Engineer: The target is a MADF domain-containing protein from Acanthoscelides obtectus: MNHLKIDTELLISAIESKNCIWDIACDEYKNRDIKNAAFLEVAAVVVHEFDRLSEKEKHETVLLIQKRWKTARDAYVRDRAKL

The starting antibody Fv, numbered sequentially along each chain, is: VH: EVQLVESGGGLVQPGGSLRLSCATSGFGFRYFAMSWVRQPPGKALEWLGFIRNSPNGGTTEYSASVKGRFSISRDNSQSILYLQMNTLRAEDSATYYCARLLMFLRVFNYWGQGTSVTVSS VL: DIVMTQSPSSLAVSAGEKVTMSCKSSQSLFNSKNGNNGLAWYQQKPGQSPKLLIYWASRRYSGVPDRFTGSGSGTDFTLTINGVQAEDLAVYYCKQSLNGFTFGGGTKLELK

The predicted pose of the binder on its target:
Amino acid sequence: MNHLKIDTELLISAIESKNCIWDIACDEYKNRDIKNAAFLEVAAVVVHEFDRLSEKEKHETVLLIQKRWKTARDAYVRDRAKL
Amino acid sequence: EVQLVESGGGLVQPGGSLRLSCATSGFGFRYFAMSWVRQPPGKALEWLGFIRNSPNGGTTEYSASVKGRFSISRDNSQSILYLQMNTLRAEDSATYYCARLLMFLRVFNYWGQGTSVTVSS
Amino acid sequence: DIVMTQSPSSLAVSAGEKVTMSCKSSQSLFNSKNGNNGLAWYQQKPGQSPKLLIYWASRRYSGVPDRFTGSGSGTDFTLTINGVQAEDLAVYYCKQSLNGFTFGGGTKLELK
């Protein structure tokens, strides 16, 4: 699982449709259960054969997706904090 | 490798119709919004409309200049984007580009090479 | 409707020089929901399709050389090329993305 090849722009495009992941003005943004369900849907898009993974593997994969999202977000919005 | 290839351009008379195709490969087409942009010879780029990805329902939005005359559709099984142009006018003469829209950033990050449309009597 | 005005329409410079070009919008492009300006810059080399350079006014897209710098906010935006190279010969377009998409008229960069 740690050697997953994830297309960064596919990840960003899949996350764009999940307001609860990125839109701080969205009421669901603070809802952990809604965000977790949204990340599971994103993982199914960006990870080959995600649905065939064990529950442990799915959990570890979602954590990796969340880390990759943070990195992708920083790469596309980096330097905002410097301003 | 991401590829976008437009086809279907040509010479058409005013009032006519034409359908452009954009064959895509190298990316998960159904998960990206797509757009059409045109450029009349020697002039600026003009956005025409976009179609959302499948998770967002595949809905469309159009610029005022073409709304009601142009229609964007997609075939996710074949990874093809379409532009149906009706009631064509001389001012529709342009190079037509398809572009991949990274909707989160609202940018066109991959473009085809374009197909030429000439509307002339 | 948001009108995008670029200036100058063309300019000629020598390789190695610093170039600035202006893009102005008829209304603010600041998006209060995400804290970014909906302004991007595109480069179109002769005979080629456009390429994305800058998004959100000041963020370089992946693979864009750091000699390209975007700045500005609200209604006034600038693209700067520090040390122009021969391959930078192109027309540069700004584009608003706050309400639909509107491109400016372009600035043509020529090398002396």

Analyst: Every structure and binding effect here is computed, not measured in a laboratory.

Engineer: What happens with VH Y31F in CDR-H1, plus N109S and Y110E in CDR-H3?

Analyst: The predicted effect is strongly negative. In the baseline, VH Tyr31 rests against the target's Leu10 and Val45, while VH Asn109 hydrogen-bonds to its Glu9. The variant has no reliable docked structure, and the substitutions cannot be judged separately.

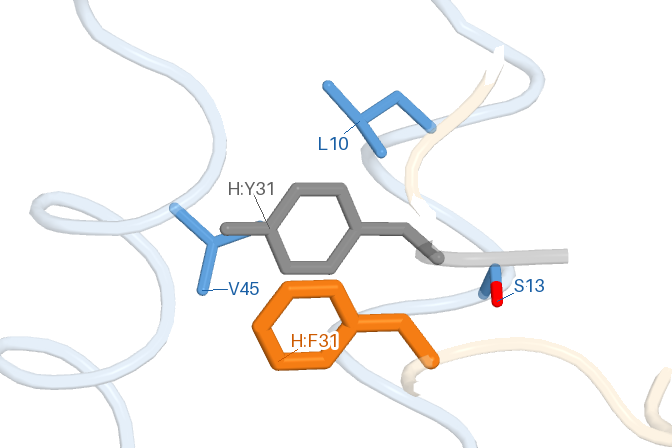
VH Y31F near Leu10, Ser13 and Val45, with the old side chain gray, the new one orange and target residues blue. These views use one predicted model apiece and draw its polar contacts as dashes; a bond that most other predictions lack is treated as absent in the text.

Engineer: And VH L102F with VL Y55K and Y61D?

Analyst: That is expected to hurt badly, leaving the binding mode uncertain. VH Leu102 normally contacts the target's Glu9 and Ile12, VL Tyr55 its Tyr76, and VL Tyr61 hydrogen-bonds to Glu9. An aspartate might repel that glutamate, though any of these substitutions could be responsible.

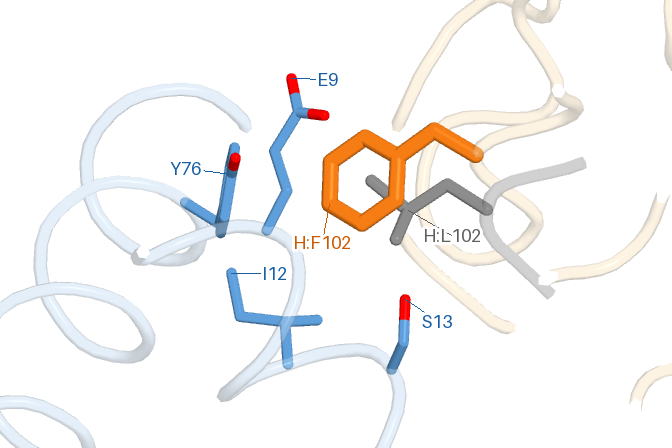
VH L102F beside target Glu9, Ile12, Ser13 and Tyr76.

Engineer: What about VH Y110K alone?

Analyst: It is far less likely to bind, by the model, which cannot place it reliably. VH Tyr110 only grazes the target's Glu9, so contacts don't explain this. Perhaps the ring supports the base of CDR-H3.

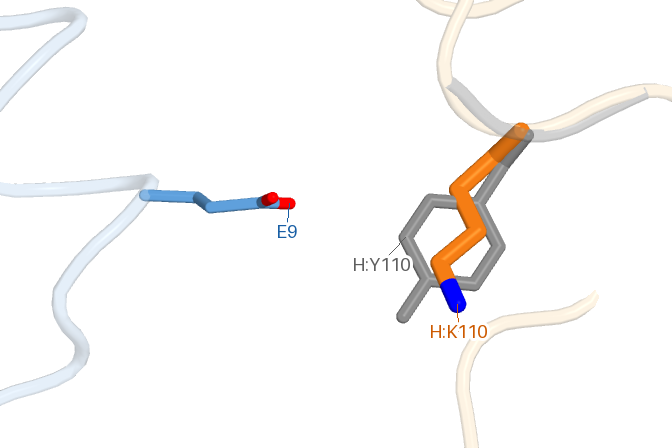
VH Y110K near target Glu9, overlaid on the baseline pose.

Engineer: Suppose we combine VH F32M and N53S with VL N36R?

Analyst: The combination is predicted to be highly deleterious, with no dependable complex. VH Phe32 covers the target's helical Glu9, Leu10 and Ser13, while the asparagines make little contact. Losing the ring is a plausible but unproven cause.

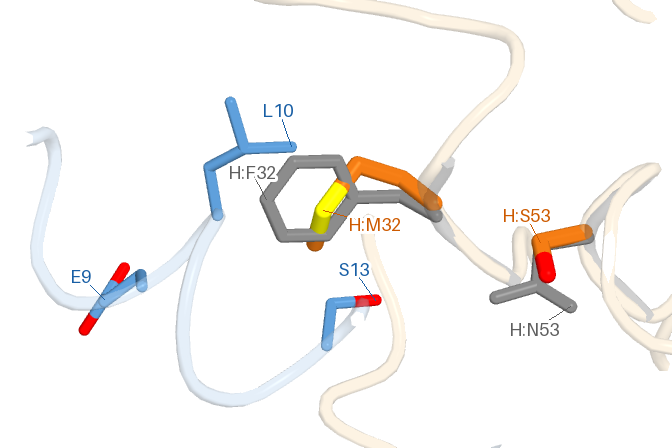
VH F32M and N53S near target Glu9, Leu10 and Ser13, overlaid on the baseline pose.

Engineer: How do VH R100K and F104Y fare with VL N36G?

Analyst: They are expected to hurt greatly, and the docking becomes uncertain. VH Arg100 forms a salt bridge with the target's Glu9, and VH Phe104 nestles among its Ile12, Glu16, Trp22 and Trp69. Lysine's shorter reach or a hydroxyl in that largely hydrophobic patch could matter, but neither is isolated.

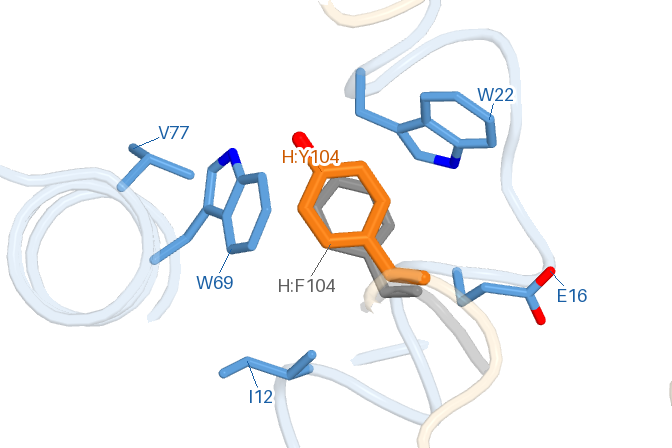
VH F104Y amid target Ile12, Glu16, Trp22, Trp69 and Val77, overlaid on the baseline pose.

Engineer: What does VH G28K do in CDR-H1?

Analyst: The predicted effect is strongly positive. Glycine makes no lasting contact, whereas lysine lies against the target's Leu10 and hydrogen-bonds to its Val45 backbone. A long hydrocarbon stem with a polar tip seems to serve both roles. This becomes the baseline.

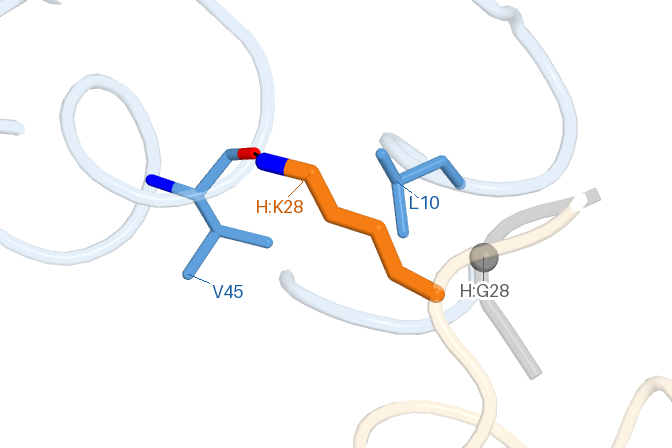
VH G28K beside target Leu10 and Val45.

Engineer: And VL K33F in CDR-L1?

Analyst: By the model, this variant is much less likely to bind. The lysine's salt bridge to the target's Asp23 disappears, and phenylalanine finds no steady partner. Hydrogen bonds from VH Tyr31 to Ser13 and VH Asn56 to Glu16 also go, suggesting a wider disturbance.

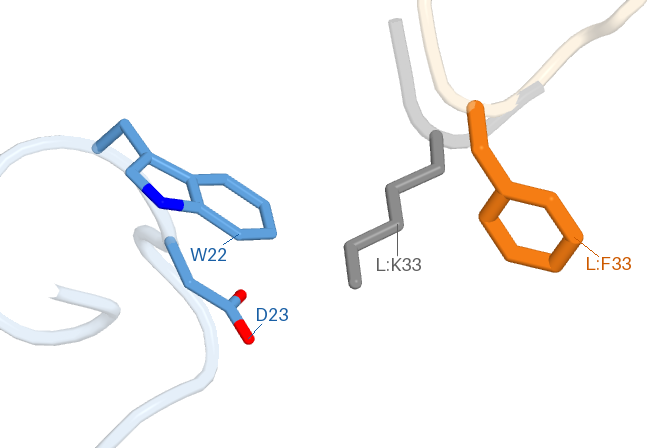
VL K33F near target Trp22 and Asp23.

Engineer: What about VH F32G and L105V with VL Y61D?

Analyst: Together they are predicted to be severely deleterious, and no trustworthy arrangement emerges. They remove the ring over the target's Leu10, shorten the side chain against its Tyr76, and replace a Glu9 hydrogen-bond partner with an acid. Their individual shares are unknown.

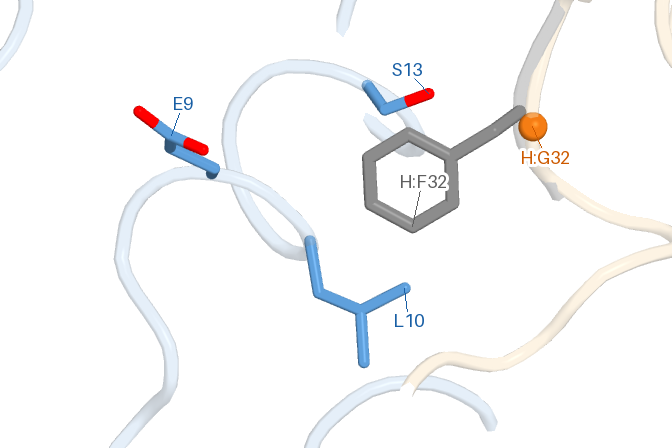
VH F32G near target Glu9, Leu10 and Ser13, overlaid on the baseline pose.

Engineer: How does VH Y31S do?

Analyst: It is expected to hurt. Serine keeps the backbone hydrogen bond to the target's Ser13 but no longer reaches Leu10 or Val45. New contacts from VH Pro55 and Asn56 to Ser17 apparently cannot replace that hydrophobic packing.

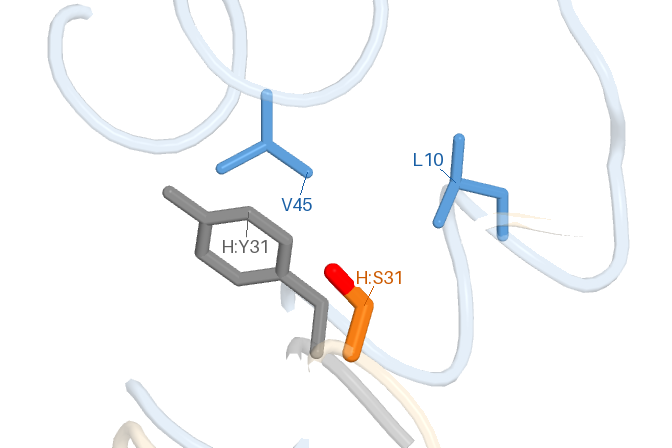
VH Y31S near target Leu10 and Val45.

Engineer: And VL Y55H, in the framework?

Analyst: This substitution is predicted to be beneficial. Histidine keeps the contact with the target's Tyr76, and VH Leu105 now meets its Val77. The smaller ring may let the neighboring surfaces settle together. It joins the baseline.

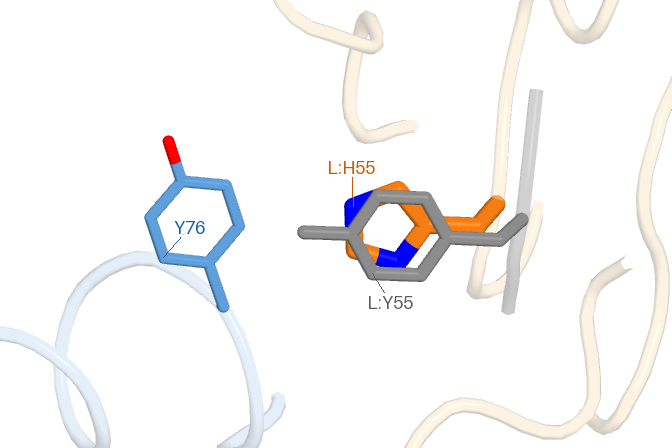
VL Y55H against target Tyr76.

Engineer: What comes of VH N56S, L102M and F104L?

Analyst: The model rates this variant more likely to bind. VH Ser56 gives up the hydrogen bond to the target's Glu16, and VH Met102 retains Glu9 and Ile12. VH Leu104 loses Trp69 but keeps Ile12, Glu16, Trp22 and Val77.

Elsewhere, VH Asn53 gains a hydrogen bond to the Ser13 backbone, VH Leu105 trades Val77 for Ile12, and VH Tyr31 leaves Leu10. Flexible aliphatic side chains may fit the helix better, but the credit is shared. All three enter the baseline.

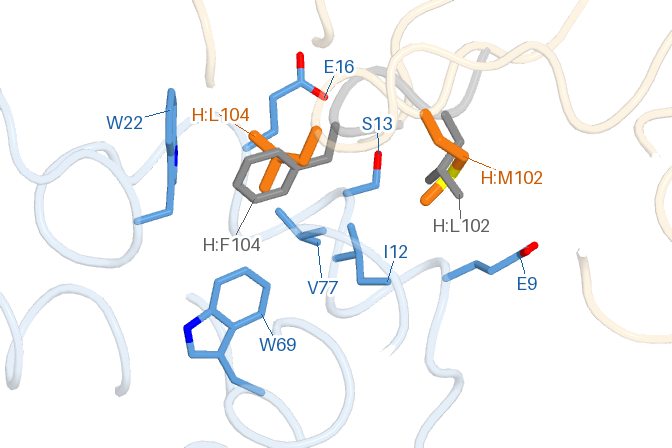
VH F104L and L102M among target Glu9, Ile12, Glu16, Trp22, Trp69 and Val77.

Engineer: What about VL N36A in CDR-L1?

Analyst: It is predicted to be roughly neutral. The asparagine hydrogen-bonds to the target's backbone at Val77 and Asp79 and lies against Arg78 and Asp79. Alanine loses all this, while VH Tyr31 regains Leu10. Those contacts may be worth little, or their loss offset. The baseline keeps asparagine.

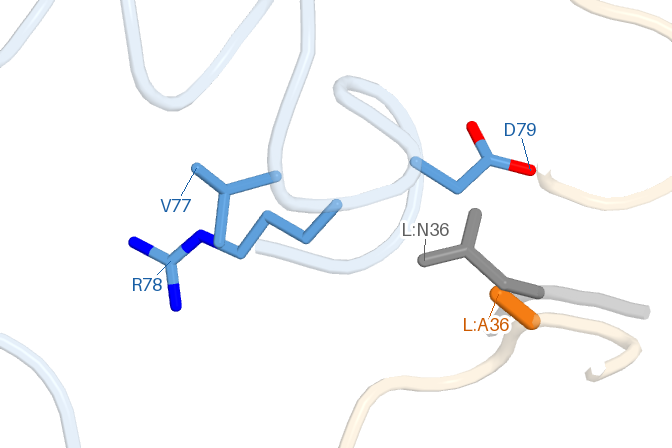
VL N36A near target Val77, Arg78 and Asp79.

Engineer: And VH N53F and S56I in CDR-H2, with L104F?

Analyst: The predicted effect is markedly negative. VH Phe53 contacts the target's Ser13 and Ser17, VH Ile56 meets Ser17, and VH Phe104 recovers Trp69, but the hydrogen bond to the Ser13 backbone is lost. Hydrophobic bulk may suit those serines poorly, though no substitution is isolated.

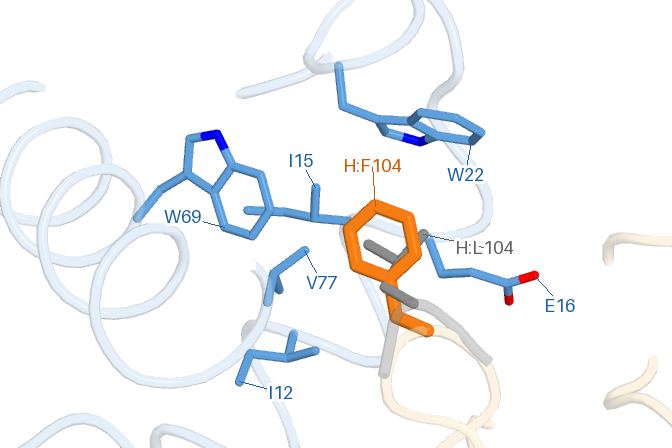
VH L104F amid target Ile12, Glu16, Trp22, Trp69 and Val77.

Engineer: What does VH R100L do?

Analyst: It is expected to hurt severely, with no convincing bound structure. Leucine cannot form the salt bridge to the target's Glu9. Since the earlier variant containing lysine here also fares poorly, arginine's shape may matter along with its charge.

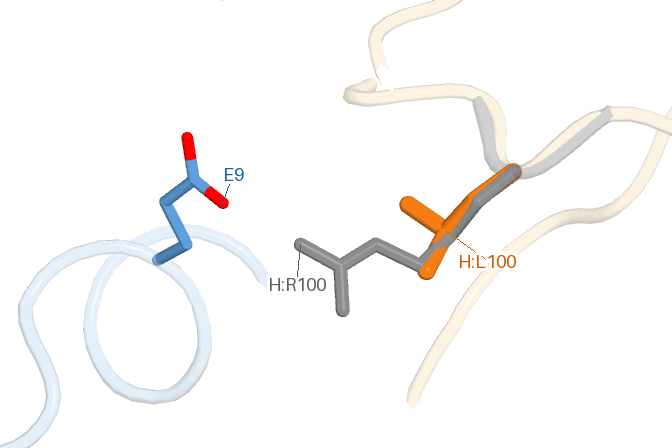
VH R100L near target Glu9, overlaid on the baseline pose.

Engineer: How about VH A33Y in CDR-H1?

Analyst: That makes binding less likely, by the model. Alanine only brushes the target's Ser13 and Glu16. Tyrosine presses against Glu16, which also gains backbone hydrogen bonds with VH Met103 and Leu104. The added contacts don't explain the decline, although crowding might.

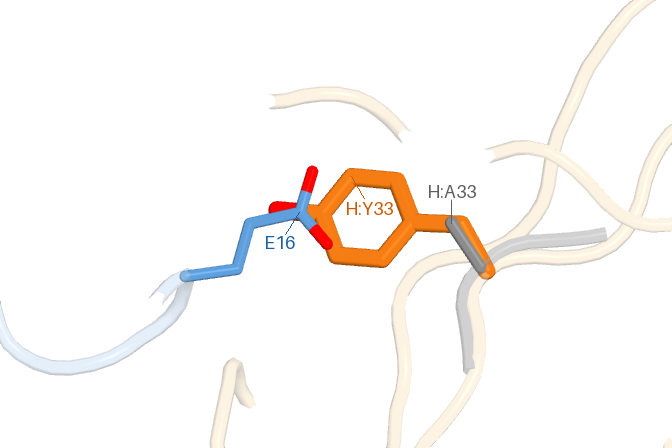
VH A33Y beside target Glu16.

Engineer: And VH N53Y?

Analyst: It is predicted to be strongly deleterious. Tyrosine contacts the target's Ser17 but forfeits the hydrogen bond to its Ser13 backbone. VH Tyr31 regains Leu10 and VL His55 bonds to the Tyr76 backbone, apparently without compensating. As with the phenylalanine variant, a ring seems ill-suited here.

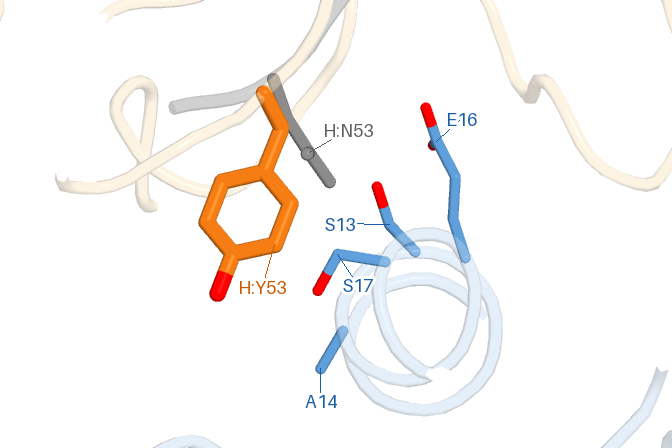
VH N53Y near target Ser13, Ala14, Glu16 and Ser17.

Engineer: Which design comes out best overall?

Analyst: The one carrying VH G28K, N56S, L102M and F104L with VL Y55H. It has a confidently modelled interface and is predicted to be far more likely to bind than the start: VH: EVQLVESGGGLVQPGGSLRLSCATSGFKFRYFAMSWVRQPPGKALEWLGFIRNSPSGGTTEYSASVKGRFSISRDNSQSILYLQMNTLRAEDSATYYCARLMMLLRVFNYWGQGTSVTVSS VL: DIVMTQSPSSLAVSAGEKVTMSCKSSQSLFNSKNGNNGLAWYQQKPGQSPKLLIHWASRRYSGVPDRFTGSGSGTDFTLTINGVQAEDLAVYYCKQSLNGFTFGGGTKLELK

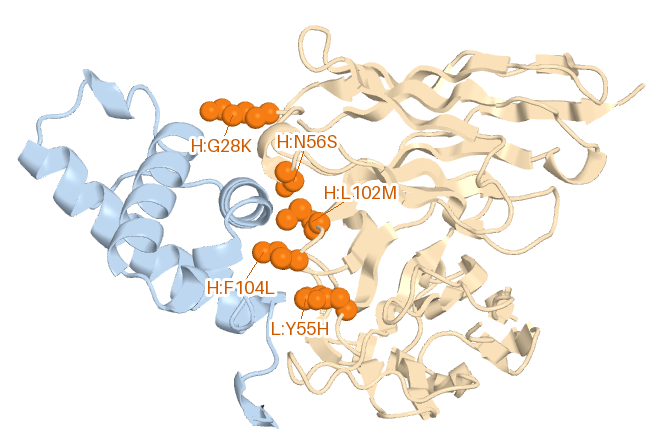
The final complex, with the target pale blue, the binder pale orange and side chains differing from the start as orange spheres.

Engineer: So what does this target want from a binder?

Analyst: The predictions favor gripping the helix from Glu9 to Ser17. Glu9 pairs with VH Arg100, supported by hydrogen bonds from VH Asn109 and VL Tyr61. Around Leu10 and Val45, they favor a long lysine at VH 28 and a ring at VH 31, with VH Phe32 alongside. Ile12 and Trp22 accommodate hydrophobic CDR-H3 residues, best in the combination of VH Met102 and Leu104 with Leu105. The Ser13 backbone suits a compact polar partner, VH Asn53.

Beyond that helix, the target's Tyr76 prefers histidine to tyrosine at VL 55, and its Asp23 appears to need a positive charge at VL 33. VL Trp56 and Arg59 engage the backbone nearby Tyr76, while VL Asn36 looks dispensable.

The predictions argue against aromatic bulk at VH 33 or 53, charged replacements for VH Tyr110, and sacrificing the salt bridges to Glu9 or Asp23. Extra contacts alone do not ensure better predicted binding.